Designing a minibinder for an Actinomycetota tRNA adenosine deaminase-associated protein

Our target is a tRNA adenosine deaminase-associated protein from an Actinomycetota bacterium.

Target sequence: MATEQVRIEDLDYSAILWREDGVWNSIPVPAQHSIVLDDLLALCKQYPGEGGVYAAVGVGEEFFILLRNDNQKTEVVISDGAALLDWDIAEDAADLIDLDWEEGDFEEFEAVGDLHLLSNFGLKSQDLSMICDNPDLEPDQQISEIFKRIGAEFAWQKIRNQ

Starting binder: MTSEEVIKIIESYYNRTLEALARKDPHEGRKLMRKLVYLFRQSGNLTEENRKLAKELIEIALVELREAMKEERAEKDRQ

Structure prediction before any mutation:
Amino acid sequence: MATEQVRIEDLDYSAILWREDGVWNSIPVPAQHSIVLDDLLALCKQYPGEGGVYAAVGVGEEFFILLRNDNQKTEVVISDGAALLDWDIAEDAADLIDLDWEEGDFEEFEAVGDLHLLSNFGLKSQDLSMICDNPDLEPDQQISEIFKRIGAEFAWQKIRNQ
Amino acid sequence: MTSEEVIKIIESYYNRTLEALARKDPHEGRKLMRKLVYLFRQSGNLTEENRKLAKELIEIALVELREAMKEERAEKDRQ
Repeated sequence: MATEQVRIEDLDYSAILWREDGVWNSIPVPAQHSIVLDDLLALCKQYPGEGGVYAAVGVGEEFFILLRNDNQKTEVVISDGAALLDWDIAEDAADLIDLDWEEGDFEEFEAVGDLHLLSNFGLKSQDLSMICDNPDLEPDQQISEIFKRIGAEFAWQKIRNQ
Repeated sequence: MTSEEVIKIIESYYNRTLEALARKDPHEGRKLMRKLVYLFRQSGNLTEENRKLAKELIEIALVELREAMKEERAEKDRQ
């Protein structure tokens, strides 16, 4: 019935990624600064991203959250809409963009939110949806494929290989 | 594939999901469930009756999976 409060040990990873002078950069973010998404968003504002600054948070080996921030707005994707029923951090992510949802509004295992958030780097909303909908890709593989397609593979591997 | 062929495969994924949950393997159950839901979404040939049945199986399996994943997290905390 009620969502579970996310714990630090539930976070599979947390990172900020941004593109500067044509090169993707990344840093890991300590879990205590990512468990409250407003804190993570505040950290994003400290980086000079061309076309926005992104944050990625993996949760429970079940889904991930992508945040995009620029000077004008915040955009959010939750890789699996079913997470809104189970996890408070997913509800918090939806609240960041005032996503109007009710139980039953979305399909399980489908991404929800601002599916266009990487379109300025060439990842169309349809492509993002297809990656997240792919039953042969685990959540960790889904986000790796996303970053690979926008040219951020090296930056992402630094996060996951460290 | 025909509607009858699709619903038979969906029932197979449903049963295999529950079998994985029964043996305390909710991650395998989740993988099977993702394949089940994907097949359902890609299937344009389901009759209304079979679509209703598939939706019912999916709903039952998702409840069971959610509970099993929650139980696994609780068990890890006790260890």

Every structure and binding effect we discuss is predicted by computation, and none is measured.

Following R30K and K70Q, the target is predicted to be bound about as well as by the starting binder. In the binder's second helix, R30 forms a salt bridge with target D80, hydrogen-bonds to the backbone of target E62 and lies against target F109. Lysine keeps only the F109 contact, while position 70 hardly reaches the target either way. Keeping a positive charge at 30 may be enough here. The starting binder remains our working design.

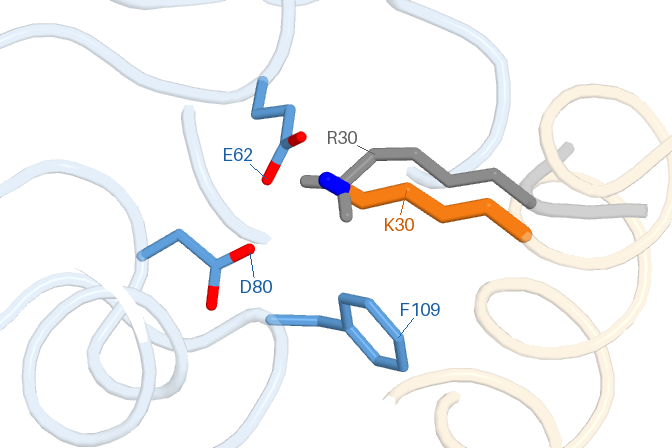
R30K beside target E62, D80 and F109, with the old side chain gray, the new one orange and target residues blue. The close-ups each come from a single predicted structure, whose polar contacts are dashed; some don't hold up in repeat predictions, and the text doesn't count them.

The V37A, Y38F and L65A variant is one to drop, with weaker predicted binding. Binder positions 37 and 38 still rest on target F109 and P135, respectively, and 65 loses a glancing touch on F109. Both alanines remove hydrophobic bulk near that ring, which may loosen the fit, but we cannot separate their effects from the loss of tyrosine's hydroxyl.

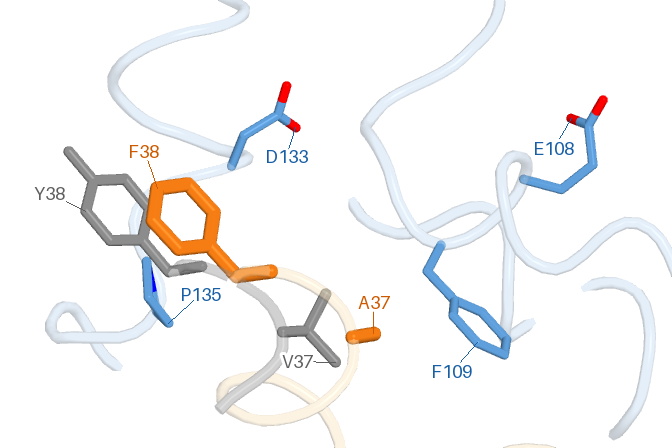
Y38F and V37A with target E108, F109, D133 and P135.

Relative to the working design, K35P makes an equivalent binder in the prediction. Position 35, in the second helix, trades a salt bridge with target D136 for contact with neighboring P135. Proline usually strains a helix, so the tolerance is surprising, and it suggests that this bridge is dispensable. With no gain, we leave the edit behind.

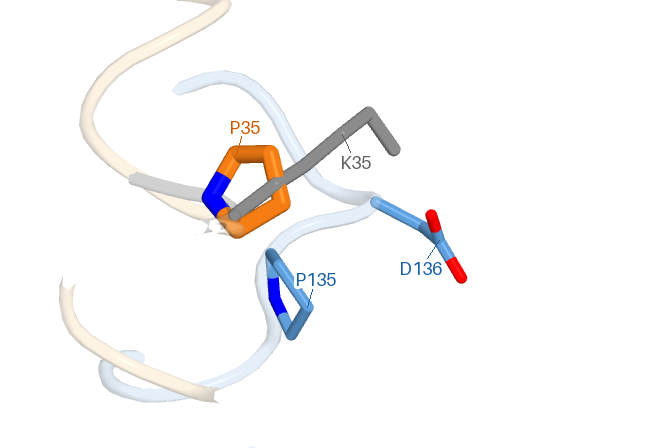
K35P near target P135 and D136.

The binder bearing M33F, R34L and R66K is expected to stick far worse than the working design, and it has no reliable placement on the target. Before the edits, binder M33 and R34 both lean on target F109. R34 also hydrogen-bonds to the backbone of the target loop at N134 and L137 and pairs with E138, none of which a leucine side chain can do. That is a plausible cause, although the larger residue at 33, or shortening the partner of target D86 at 66, could contribute.

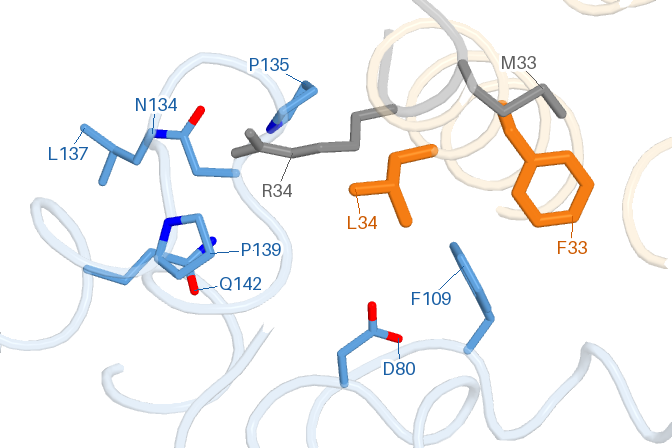
R34L and M33F with target residues including D80, F109, N134, P135 and L137.

L62F on its own is a probable improvement in binding, by the computation. In the binder's third helix, L62 sits against target E108 and F109. Phenylalanine keeps both contacts and reaches target A82, while binder I58 settles against E108. The broader ring seems to fill this partly nonpolar patch more completely. We carry L62F into the working design.

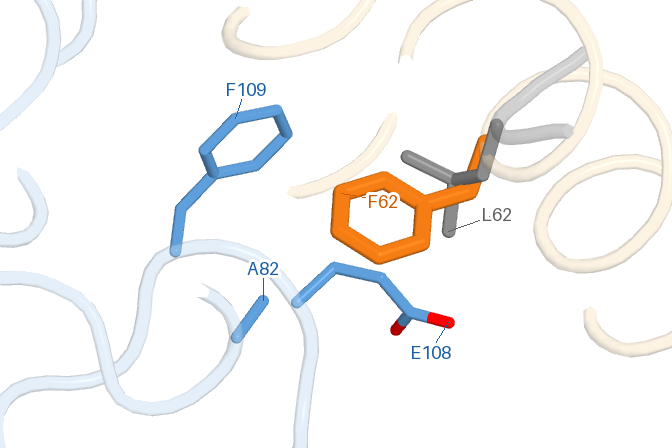
L62F against target A82, E108 and F109.

Following R30L, R34V and F62Y, the target is predicted to be bound far more weakly, and no convincing complex emerges. Leucine and valine cannot reproduce the arginines' hydrogen bonds to the target backbone, or the pairing of R30 with target D80. Tyrosine also brings a hydroxyl to the patch by target A82. Any of these could matter, and we discard them together.

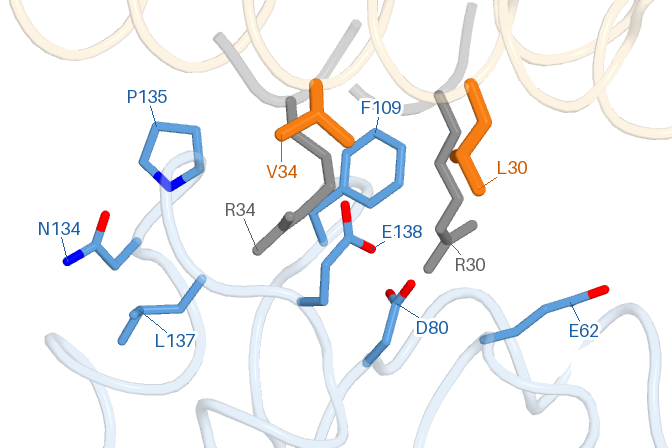
R34V and R30L among target E62, D80, F109, N134, P135, L137 and E138.

The V37I, Y38H and R66Y variant is one to set aside, with much weaker modelled binding. The binder shifts on the target. Its I37 reaches target F106 as well as F109, and its H38 hydrogen-bonds to the backbone of target D133. At binder position 66, tyrosine still touches target L85 but gives up arginine's salt bridge to D86. The new contacts apparently do not make up for the lost charge pair or the altered seating.

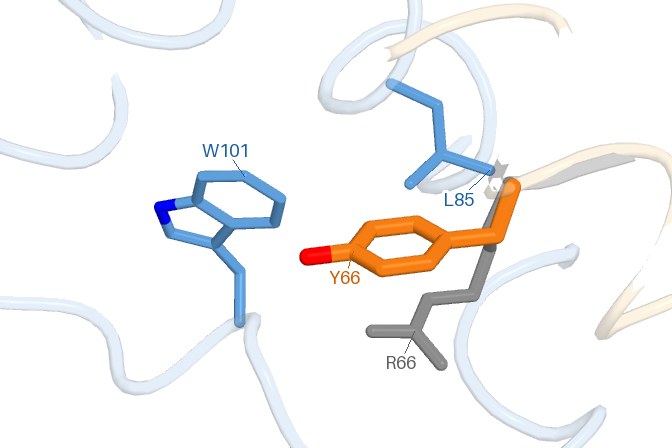
R66Y with target L85 and W101, the old binder overlaid on the new pose.

Relative to the working design, R34N, F62Y and R66L make a far poorer predicted binder, with no trustworthy binding position. Asparagine is polar, but it lacks the length and charge of R34, which spans target F109 and the P135 loop. Leucine at 66 cannot pair with target D86, and the hydroxyl returns at binder position 62. Every variant so far that replaces R34 has lost its placement, though always with other edits alongside.

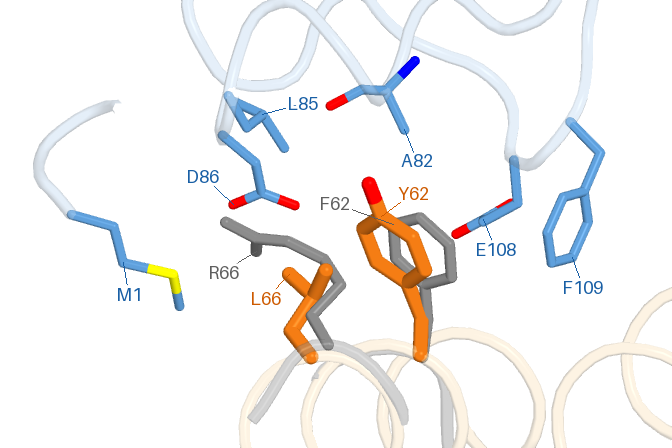
F62Y and R66L with target residues including A82, L85, D86, E108 and F109, the variant overlaid on the earlier pose.

The binder bearing F62N and K70H is expected to hold the target less well than the working design. The small, polar N62 retains target E108 but loses A82 and F109. Binder position 70 exchanges a salt bridge with target D86, present in the working design, for a hydrogen bond to target E4. The result fits a preference for hydrophobic bulk at 62, though the lost charge may share the blame. We keep F62 and K70.

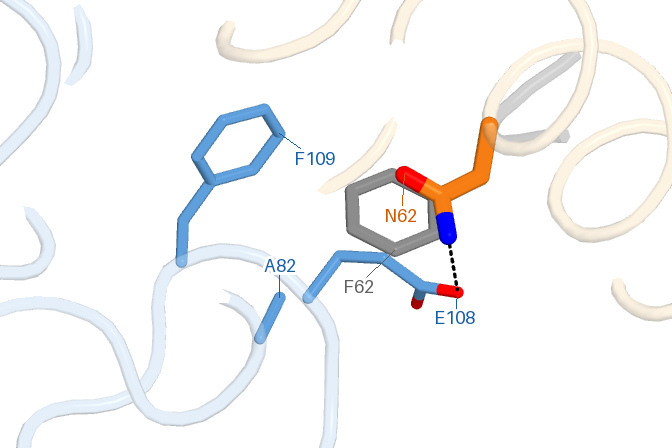
F62N beside target A82, E108 and F109.

For P26R, R41K and M69R together, the prediction is a probable improvement in binding. Binder P26 has no lasting contact, whereas arginine there pairs with target E62. At 69, methionine merely rests against that same glutamate; arginine forms salt bridges with it and with target E4, and lies against W87. Binder K41 preserves the bridge to target D133 while its packing moves from E110 to E107. Added positive charge plausibly suits this acidic surface, though no single edit can claim the gain. All three enter the working design.

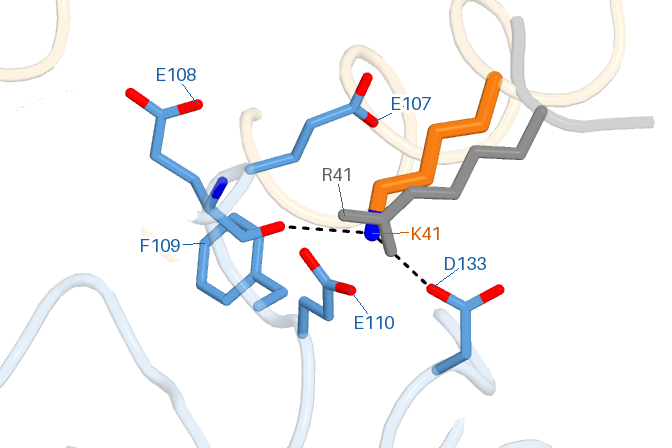
R41K with target E107, E108, F109, E110 and D133.

Following R30N, the target is predicted to be bound far worse than by the working design. Binder R30 now bridges to both target E62 and D80, whereas asparagine only grazes E62. Because this edit comes alone, we can assign the loss to position 30. Set beside the tolerated lysine in an earlier background, it suggests a need for a long, positive side chain. R30 stays.

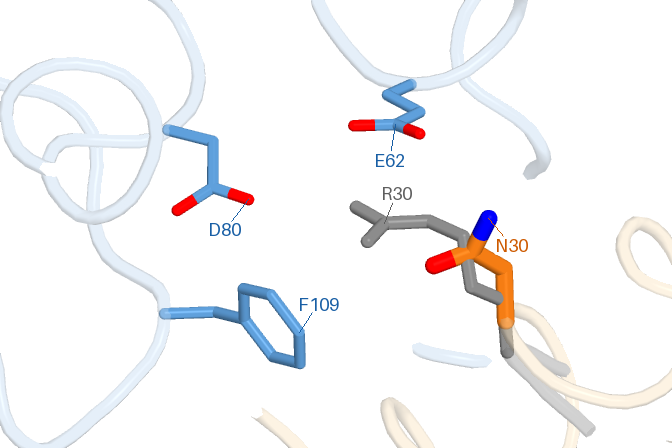
R30N near target E62, D80 and F109.

The I58R and V63E variant is a keeper, with stronger predicted binding. In the binder's third helix, I58 only brushes target E108. Arginine lies along both E107 and E108 and forms salt bridges with them, bringing a complementary charge to this acidic loop. Binder position 63 has no persistent target contact before or after, so I58R is the likelier source of the gain. Both edits go forward.

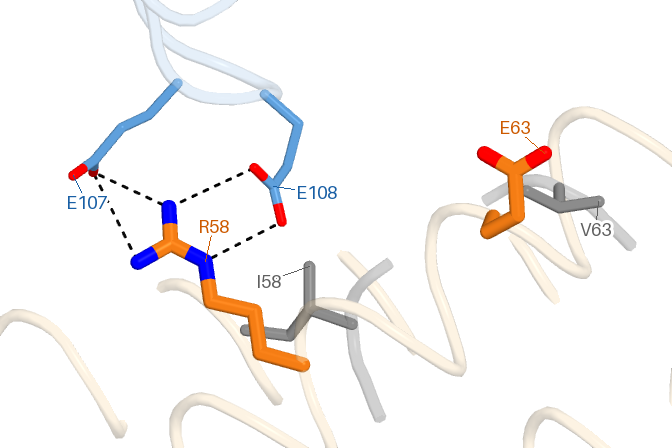
I58R and V63E with target E107 and E108.

Relative to the working design, R30D and R69S make a poorer binder in the prediction. Aspartate at 30 loses the bridges to target E62 and D80 and brings a like charge toward them. Serine at 69 hydrogen-bonds to target E62 but gives up arginine's current partners, E4, D86 and W87. Both losses fit a need for reach and positive charge, although the contacts do not explain why the setback is milder than with R30N alone. We retain both arginines.

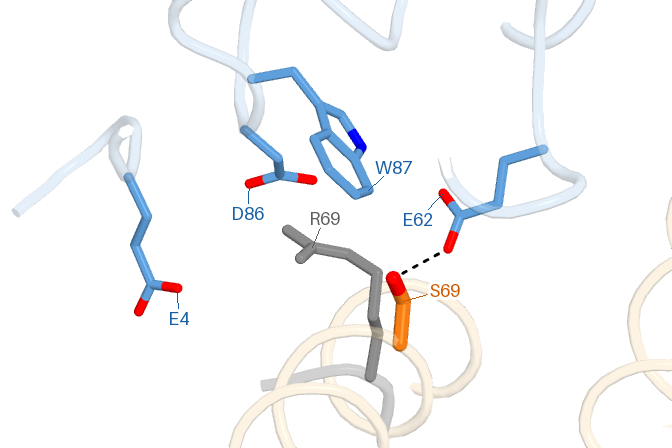
R69S with target E4, E62, D86 and W87.

The binder bearing R30L, R69Q and R73L is expected to stick far worse than the working design. Its L30 still touches target E62 and F109, its Q69 touches W87, and its L73 touches E4. Yet the salt bridges from all three positions disappear, including those from R73 to target E4 and D10, along with its hydrogen bond to the Q5 backbone. Contact without charge pairing appears to be a poor substitute, and we leave these edits out.

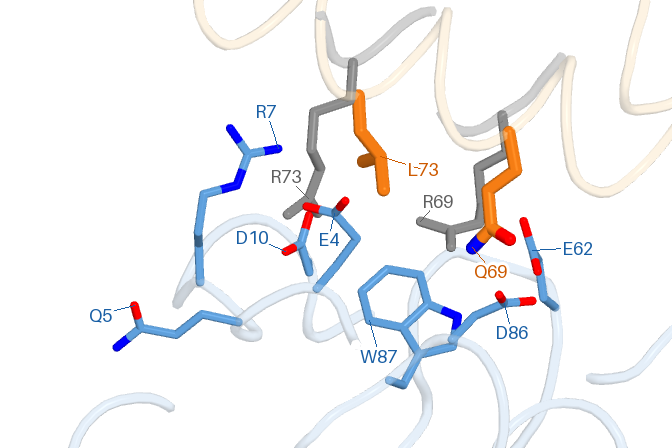
R73L and R69Q among target E4, Q5, R7, D10, E62, D86 and W87.

H27K with R58I is a probable impairment of binding, according to the computation. Binder H27 hydrogen-bonds to target E138, while lysine there only skims target E61. Returning to isoleucine at 58 removes the bridges to target E107 and E108. This supports our reading of R58, though the lost histidine bond may also count. The working design stands.

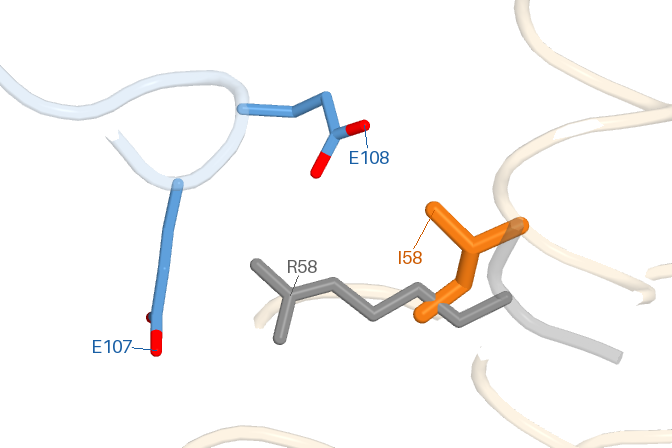
R58I beside target E107 and E108.

Following R34F and R73Q, the target is predicted to be bound less well. Binder F34 lies against target F109 and the loop from D133 to P135, but cannot pair with E138. Binder Q73 stays against target E4 and R7 while losing its salt bridges. Unlike earlier variants at 34, this one keeps a defined placement, perhaps because a large ring replaces some of arginine's packing, or because the working design now has more contacts elsewhere. Neither edit is kept.

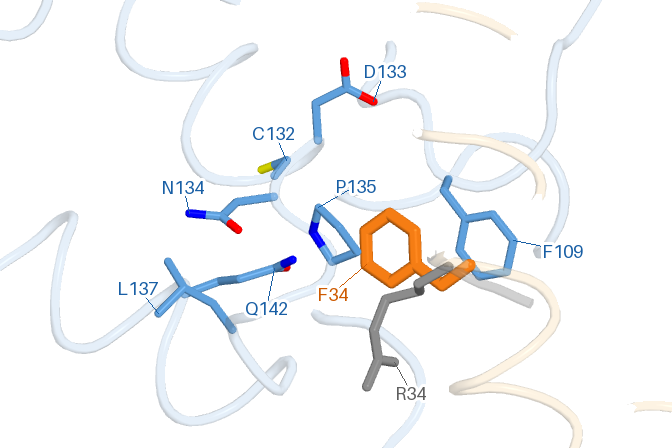
R34F with target residues including F109, D133, N134 and P135.

The E19A and R69Q variant is another to drop, with weaker modelled binding. Position 19, in the binder's first helix, makes no regular contact with the target in either form. Glutamine at 69 loses the bridges to target E4 and D86 and only grazes E62 and W87. Position 69 is therefore the likelier cause, in keeping with the other variants that remove its arginine.

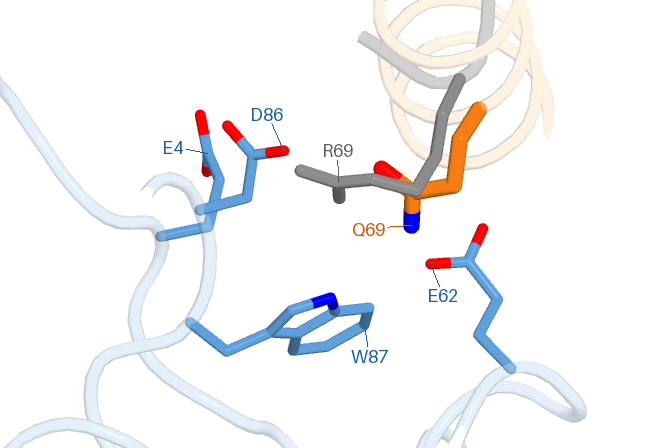
R69Q near target E4, E62, D86 and W87.

Relative to the working design, K41R, R58I and D77E make a poorer predicted binder. Binder R41 keeps the bridges to target E107 and D133 and adds a hydrogen bond to the E108 backbone, while binder E77 still pairs with target R7. The conspicuous loss is again at 58, where isoleucine cannot pair with the acidic loop. That seems the best explanation, and we take none of these edits.

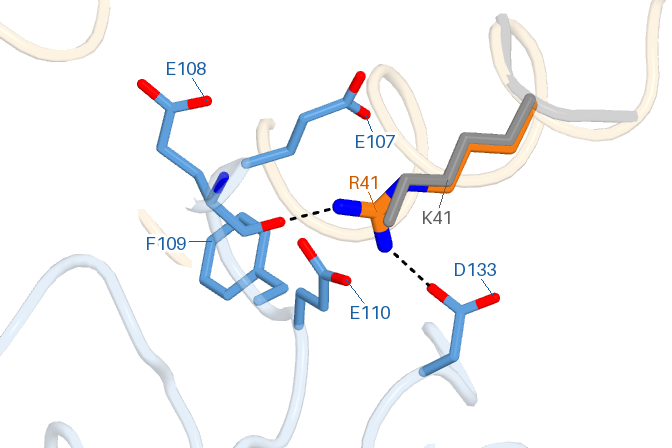
K41R with target E107, E108, F109, E110 and D133.

The best design overall thus carries P26R, R41K, I58R, L62F, V63E and M69R. It is predicted to bind far better than the starting binder, with a confidently modelled interface.

Final binder: MTSEEVIKIIESYYNRTLEALARKDRHEGRKLMRKLVYLFKQSGNLTEENRKLAKELREIAFEELREARKEERAEKDRQ

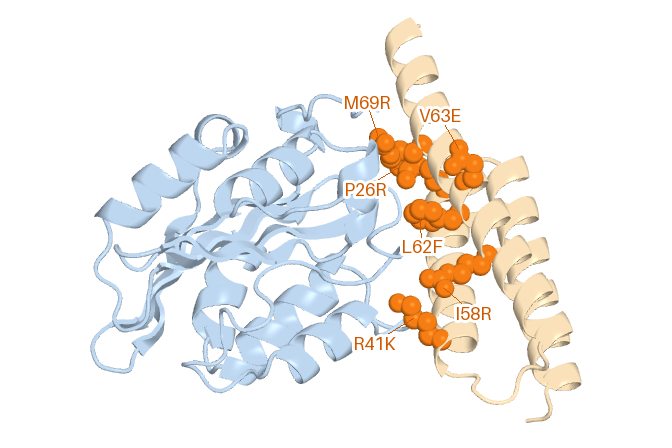
The final complex, with the target pale blue, the binder pale orange and the side chains that differ from the start as orange spheres.

So what does this target want? The predictions favor long, positive side chains along the binder's second and third helices, facing the target's acidic residues. The clearest case is binder R30, against target E62 and D80. Combined edits also support R58 at target E107 and E108, R69 at E4 and D86, and R34 between F109 and the loop bearing P135 and E138. Binder R26, K41, R66 and R73 extend the pattern, though their separate contributions are unresolved. Binder D77 supplies the opposite charge where the target offers R7.

Among these charges, the predictions favor a hydrophobic center: phenylalanine at binder position 62, by target A82 and E108, with binder M33 and V37 against target F109 and Y38 against P135. They argue against thinning that center, putting a small polar residue at 62, or exchanging the arginines at 30, 34, 58 and 69 for neutral or acidic side chains, even when the replacement still touches the target.